Target, a bacterial ketosteroid isomerase-like protein: MDDHITSIDEIMELERETCRRFQAGDVEFAMDQFVDNVVLLNPGSEILVGKEHERAALIEASKMKDLEMSWEPTEANVSASEDLAYVYGIIKIKTPDNVEMTEKYVTIWKKIDSKWKLALQIRNSNQ

Starting binder, a nanobody (VHH) of 112 residues: EVQLVESGGGLVQAGGSLRLSCVASGIDEIFFFGAWYRQPPGNERDWVATILPFFTFYADSVKGRFTVSRDNAKNTLYLQMNSLEPEDTATYYCWDMIQKIWGQGTLVTVSS

Structure prediction before any mutation:
């Protein structure tokens, strides 16, 4: 009962903190949340496996001073057994040439060694 | 100094395809992110597509027909244009998102 609500709050805060840390240039905080073999389902891309794909992209994005990128979790749901969860939310982007876009996302989390780890990430373009 | 040179424009029949290239020179590193814009005759420059580390974005008018891509080894940005329409007639410009500079443009004419 209390563990279920605590898990929801923990995952929601992990999602928010990852965004704050990325905006402060701390890419490694996000990478610590992923399993090594995270599955990435990105718009217009084949399936990518491995967190190094995400690390490379985050490093490139962090070098673009005029790129504004943020995300906000909307809702997290946790399995009855407290070993699987999903979150969905919104990504907002403003490019250096002032193009504004919104995407939706889903993250799937697994509890591994008593820690929630991000196992699968889906991005869904509003385009 | 960084310079951008667009190429691949020309005359094409409606329904046809073209691939535009934008080659960047004077860059030491292999990171080329940018945008394509187009200026129809007698009109202002309109946004077409953008490529960023995580994202590709397209204007509504070109979604599903145009694809932006890059080749870091060649410092080149591409615009694949399929199912071309007369309304796609324009001078196409690339824009380097880091250096914030424009190329000189390449003319695309789509005839009926």

Residues are numbered sequentially along each chain, without an antibody numbering scheme. The site combined a helical stretch of the target (Ala57, Glu60, Ala61), adjoining strands (Met69, Ile93, Thr95, Met101, Glu103, Arg123) and loops (Met64, Asp66, Pro96, Asp97). The nanobody's CDR1 met Glu60 and Met64, CDR2 lay across the helix and strands, and CDR3 reached the loops. All structures and outcomes here were computed, so even plausible effects on binding remain unmeasured predictions.

## Candidate 1: W95A

Trp95, in the binder's CDR3, had no consistent contact with the target. With alanine there, the nanobody was predicted to bind more weakly, and its placement became uncertain. Direct contacts did not explain the loss, though the large ring may have supported the surrounding binder surface.

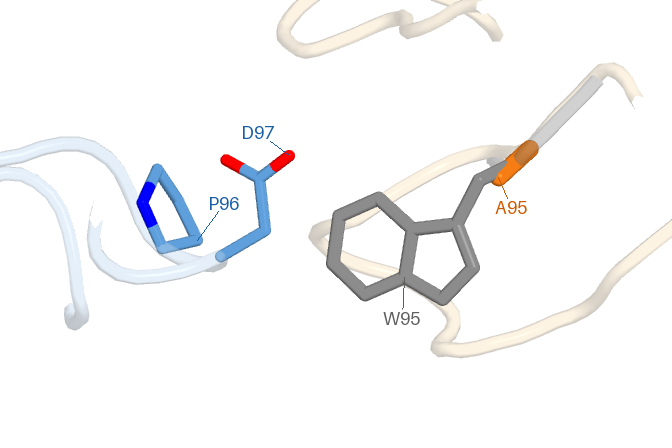
W95A laid onto the earlier design's pose near Pro96 and Asp97, with the old side chain gray, the new one orange and target residues blue. The close-ups each come from a single predicted structure, whose polar contacts are dashed; the text counts only contacts that most of the models share.

## Candidate 2: F57L

The binder's Phe57, in CDR2, rested on the target's Ile93, Thr95 and Met101. Swapping it for leucine left predicted binding about the same. Leu57 kept only Met101, and the salt bridge from binder Arg70 to target Glu60 disappeared. A fairly long nonpolar side chain apparently sufficed, and the starting design stayed in place.

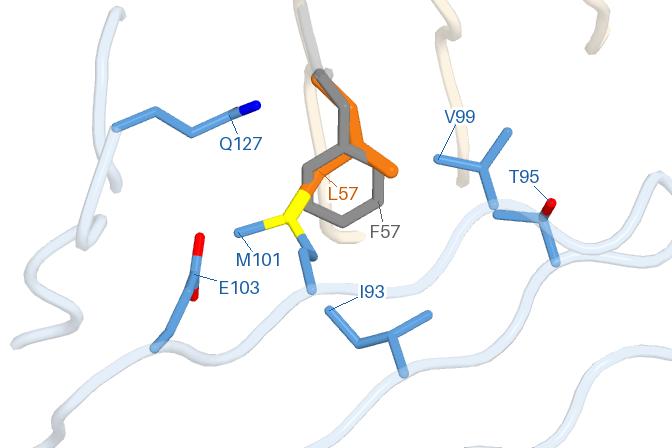
F57L with the target's Ile93, Thr95 and Met101.

## Candidate 3: F33M

Methionine replaced CDR1's Phe33, which lay against Glu60 and Met64 of the target. The result was a large predicted loss, with no reliable binding pose. A flexible chain may have been a poor substitute for a flat, rigid ring against this surface.

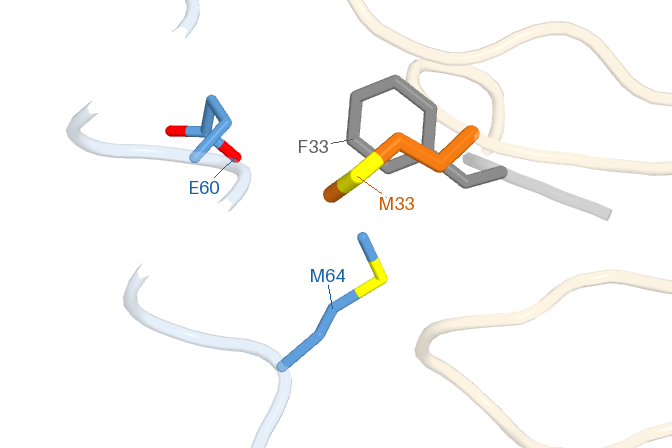
F33M beside the target's Glu60 and Met64.

## Candidate 4: L52N

Leu52 of CDR2 touched the target's Met64 and Thr95. The asparagine version came out far behind in the prediction and could not be placed with confidence. Asparagine is close to leucine in size, so the likely cost was burying a polar amide in largely nonpolar surroundings.

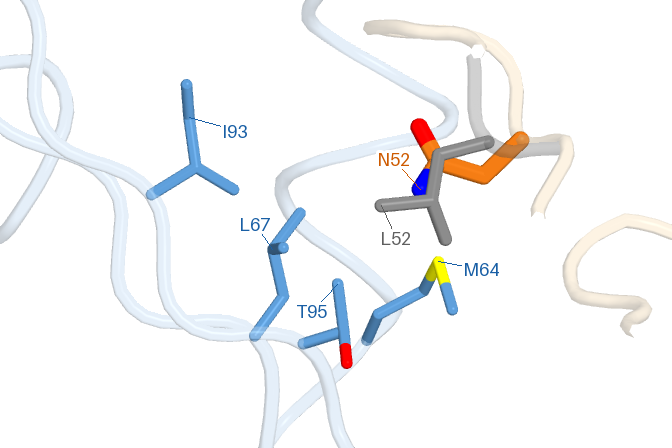
L52N laid onto the earlier design's pose, near the target's Met64, Leu67, Ile93 and Thr95.

## Candidate 5: F57M

This swap put methionine where the binder's Phe57 met target Ile93, Thr95 and Met101. Predicted binding was essentially unchanged, and the swap was not kept. Met57 leaned on the target's Val99 and Met101, while binder Phe55 also reached Met101. Like leucine, methionine seemed long and greasy enough to stand in for the ring.

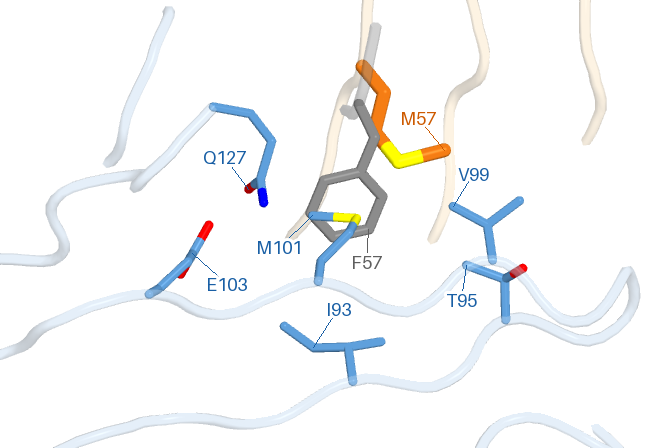
F57M with the target's Ile93, Thr95, Val99 and Met101.

## Candidate 6: F54R

Phe54 in CDR2 nestled among the target's Glu54, Ala57, Leu58, Ala61 and Met69, and its backbone hydrogen-bonded to target Arg123. Arginine made a far poorer predicted binder, with no dependable pose. A positive charge probably suited neither this mostly hydrophobic pocket nor the nearby Arg123.

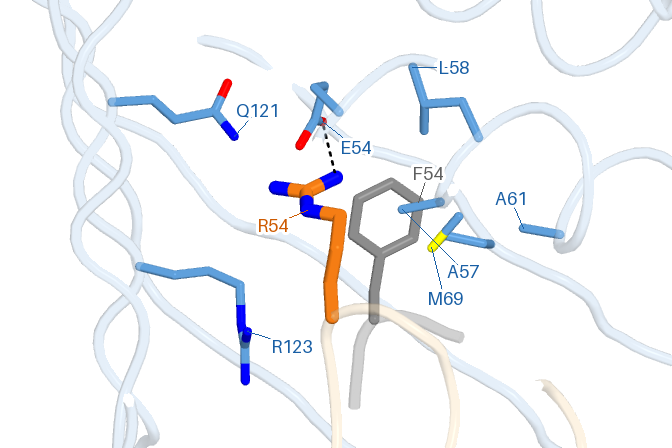
F54R among the target's Glu54, Ala57, Leu58, Ala61, Met69 and Arg123.

## Candidate 7: T50F

The binder's Thr50, in CDR2, made no lasting contact with the target. Phenylalanine at this position came out behind in the prediction. The ring reached target Thr95 and Asp97, but binder Leu52 lost Thr95 and binder Arg70 lost its salt bridge to Glu60. The added bulk seemed to displace existing contacts.

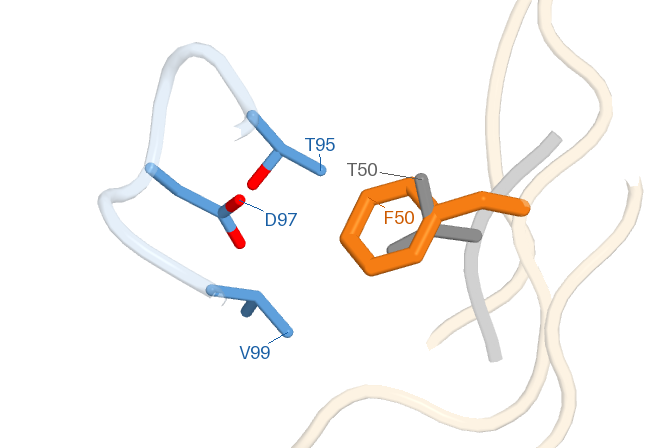
T50F near the target's Thr95, Asp97 and Val99.

## Candidate 8: F57V

Valine took the place of binder Phe57 over the target's Ile93, Thr95 and Met101. This candidate was predicted to bind more weakly, and its pose was uncertain. Valine is shorter than leucine or methionine and branches next to the backbone, so it may have covered the patch poorly.

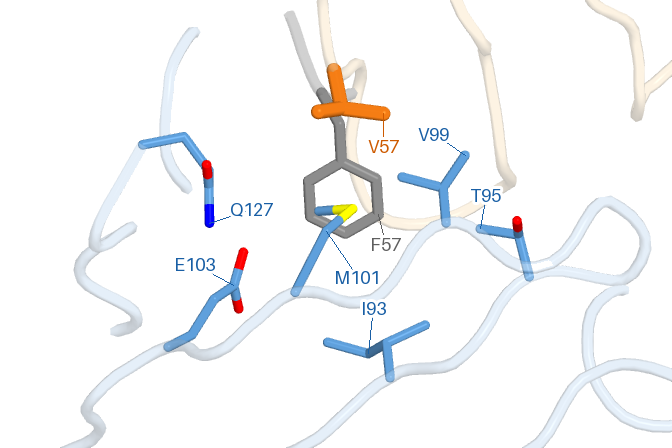
F57V with the target's Ile93, Thr95 and Met101.

## Candidate 9: F31L

Phe31 in CDR1 lay against the target's Glu60. Leucine there made no appreciable difference to the prediction and was not carried forward. Leu31 still touched Glu60 and added target Lys63, suggesting that this contact did not need an aromatic ring.

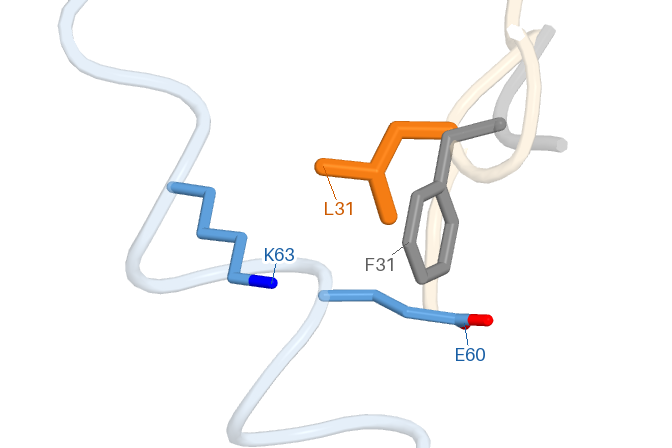
F31L beside the target's Glu60 and Lys63.

## Candidate 10: F57T

The binder's Phe57, in contact with target Ile93, Thr95 and Met101, became threonine. The swap was a predicted loss. Thr57 touched only Met101, but so had leucine, so the contacts alone did not explain the difference. Threonine shares valine's short, branched shape, which pointed to size and shape as the problem.

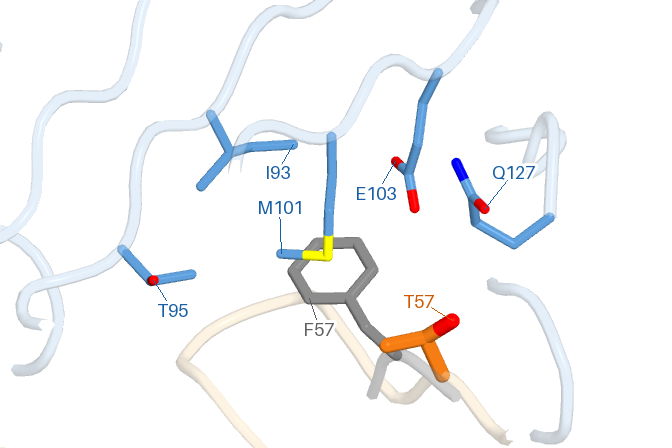
F57T with the target's Ile93, Thr95 and Met101.

## Candidate 11: F33I

Isoleucine was tried in place of binder Phe33, against the target's Glu60 and Met64. Predicted binding was far weaker, and no trustworthy pose emerged. Since methionine had fared similarly, hydrophobicity alone seemed insufficient here, and the ring's size or flatness probably mattered.

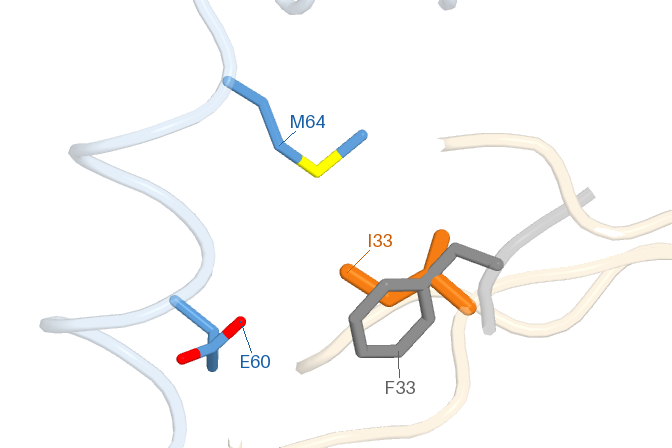
F33I beside the target's Glu60 and Met64.

## Candidate 12: F55S

Phe55 of CDR2 pressed against the target's Met69, Ile93, Glu103 and Arg123. With serine instead, the nanobody was predicted to bind far more tightly, and this became the best design so far.

Ser55 hydrogen-bonded to Glu103 and Arg123. Binder Leu52 and Phe54 now reached target Ile93, and binder Thr50 reached Met101, although Phe54 let go of target Glu54 and Leu58. A small hydroxyl probably suited the charged pair better than a ring did, while leaving room for CDR2 to settle onto the strands.

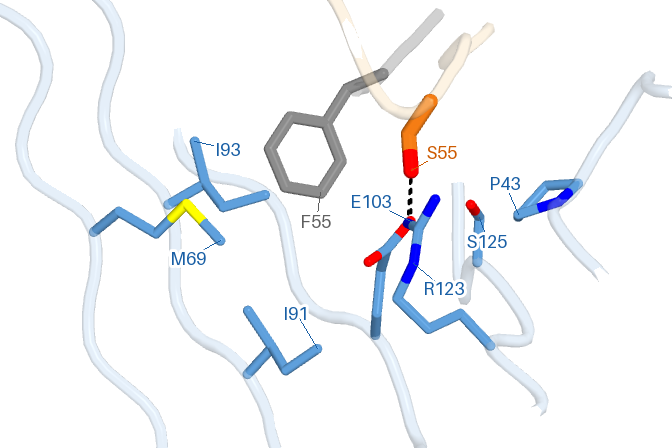
F55S near the target's Met69, Ile93, Glu103 and Arg123.

## Candidate 13: F54W

In the F55S design, binder Phe54 touched target Ala61, Met69, Ile93 and Arg123, with a backbone hydrogen bond to Arg123. Tryptophan came out ahead in the prediction, making F54W/F55S the best design so far.

Trp54 contacted Ala57, Leu58, Ala61, Met69 and Arg123 and hydrogen-bonded to the target's Glu54. Binder Ser55 gained target Pro43, while binder Pro53 lost Glu60. The larger ring likely filled the pocket more fully, offering a hydrogen-bond donor without arginine's charge.

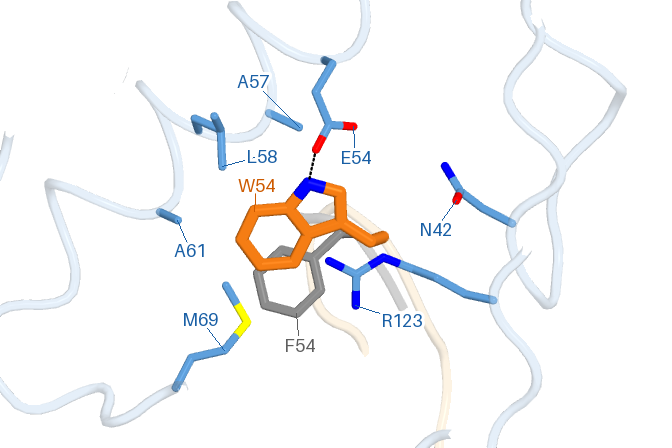
F54W among the target's Glu54, Ala57, Leu58, Ala61, Met69 and Arg123.

## Candidate 14: P53F

Pro53 in CDR2 sat against the target's Ala57 and Met64. Phenylalanine gave a poorer predicted binder than F54W/F55S. The ring met Ala57, Ala61 and Met69, while binder Trp54 traded target Leu58 for Asn42 and Leu48. Binder Trp47 and Leu52 lost Met101 and Thr95, respectively. The new ring may have competed for Trp54's pocket, and removing proline may have loosened the loop.

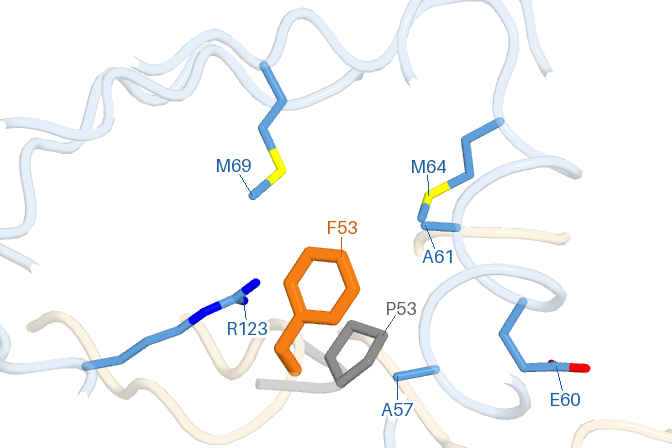
P53F near the target's Ala57, Ala61, Met64 and Met69.

## Candidate 15: T56K

The binder's Thr56, also in CDR2, hydrogen-bonded through its backbone to target Ser125. Lysine came out level in the prediction and was not adopted. Lys56 kept that bond, touched target Gly44 and hydrogen-bonded to its backbone. Such a bond, probably exposed to water, may have added little.

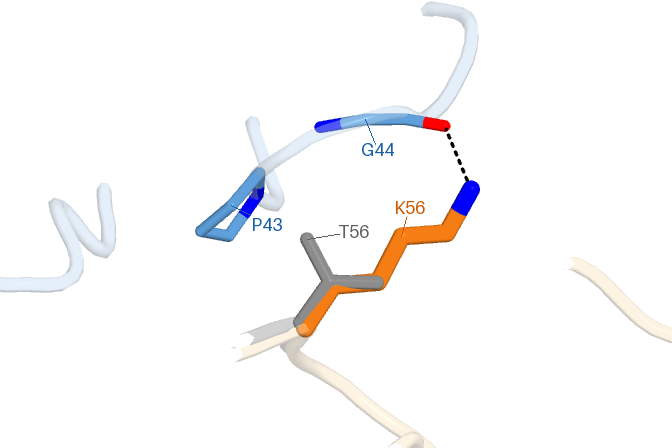
T56K beside the target's Pro43 and Gly44.

## Candidate 16: S55Y

Binder Ser55, which now touched target Pro43 and hydrogen-bonded to Glu103, was swapped for tyrosine. The candidate fell behind the best design so far in the prediction. Tyr55 spread over Pro43, Ile91, Ile93, Glu103 and Arg123 but lacked serine's hydrogen bond. Binder Tyr58 gained a backbone bond to Gln127, while Thr56 lost its bond to Ser125, and Trp47 and Leu52 lost contacts. As with phenylalanine, a ring here seemed to crowd the interface.

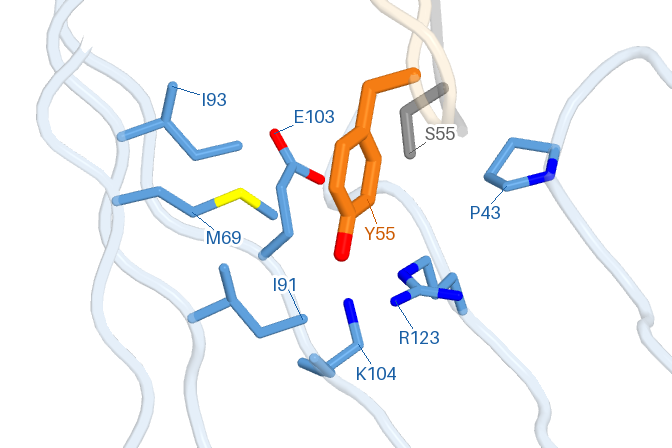
S55Y near the target's Pro43, Ile91, Ile93, Glu103 and Arg123.

## Candidate 17: M97Y

Met97 of CDR3 rested on the target's Met64, Thr95 and Pro96. With tyrosine, predicted binding held about steady, so methionine stayed. Tyr97 kept those contacts and hydrogen-bonded to target Asp97. Binder Leu52 shifted from Thr95 to Leu67, and binder Trp95 lost a contact it had by then made with Pro96. The gains and losses may have cancelled.

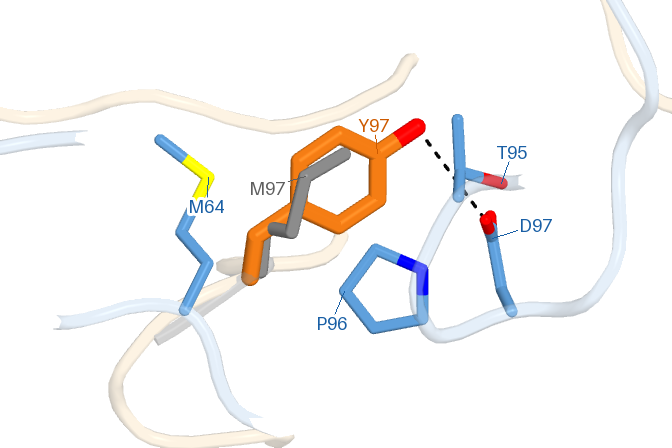
M97Y with the target's Met64, Thr95, Pro96 and Asp97.

## Candidate 18: I98K

The binder's Ile98, in CDR3, touched the target's Lys63. Swapping it for lysine brought a predicted gain, and the swap was kept. Lys98 formed a salt bridge with target Glu60 and lay along Met64. Binder Phe33 gained Ala61, while Leu52 lost Thr95 and Trp54 lost Leu58. Lysine probably fitted because its carbon chain could cover methionine while its charged tip reached the acid.

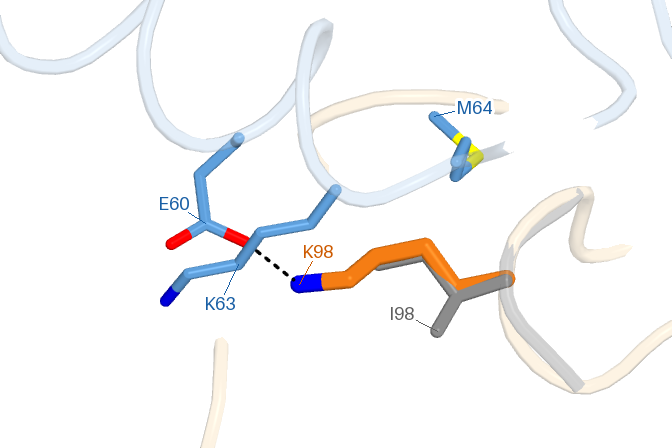
I98K near the target's Glu60, Lys63 and Met64.

## The final design

The best design overall was F54W/F55S/I98K, predicted to bind far more tightly than the start, with a confidently modelled interface.

Final sequence: EVQLVESGGGLVQAGGSLRLSCVASGIDEIFFFGAWYRQPPGNERDWVATILPWSTFYADSVKGRFTVSRDNAKNTLYLQMNSLEPEDTATYYCWDMKQKIWGQGTLVTVSS

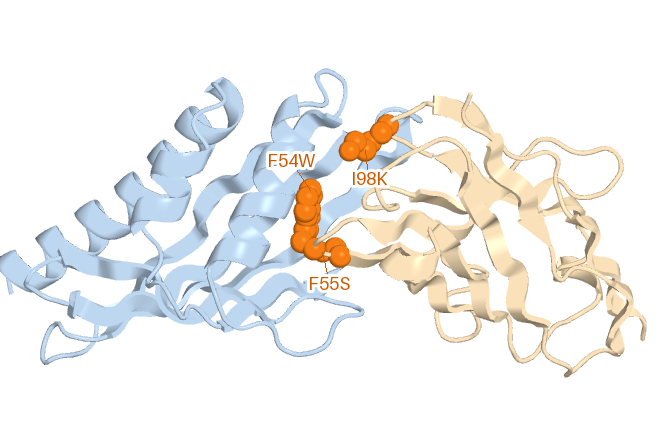
The final complex, with the target pale blue, the binder pale orange and the side chains that differ from the start as orange spheres.

## What this target wants

The predictions favored an interface centred on CDR2, with a large aromatic at binder position 54 beside a small polar residue at 55. In the final model, Trp54 lay among the target's Ala57, Ala61, Met69, Ile93 and Arg123, and both it and Ser55 hydrogen-bonded to Glu103. Trp54's earlier bond to Glu54 was absent, so its polar partner was less certain than its pocket.

Around this pair, the predictions favored a nonpolar Leu52, the ring of Phe33 against target Glu60 and Met64, and phenylalanine, leucine or methionine at 57 over Met101. In CDR3 they favored keeping Trp95 and placing lysine at 98 to pair with Glu60. Binder Lys100 paired with Asp66 and Tyr37 hydrogen-bonded to Asp97, though neither was varied. Positions 31, 56 and 97 each tolerated the swap tried.

The predictions disfavored rings at 50, 53 and 55, arginine at 54, asparagine at 52, methionine or isoleucine at 33, and short, branched side chains at 57. Touching more of the target did not by itself improve predicted binding, and the largest gain came from making a side chain smaller.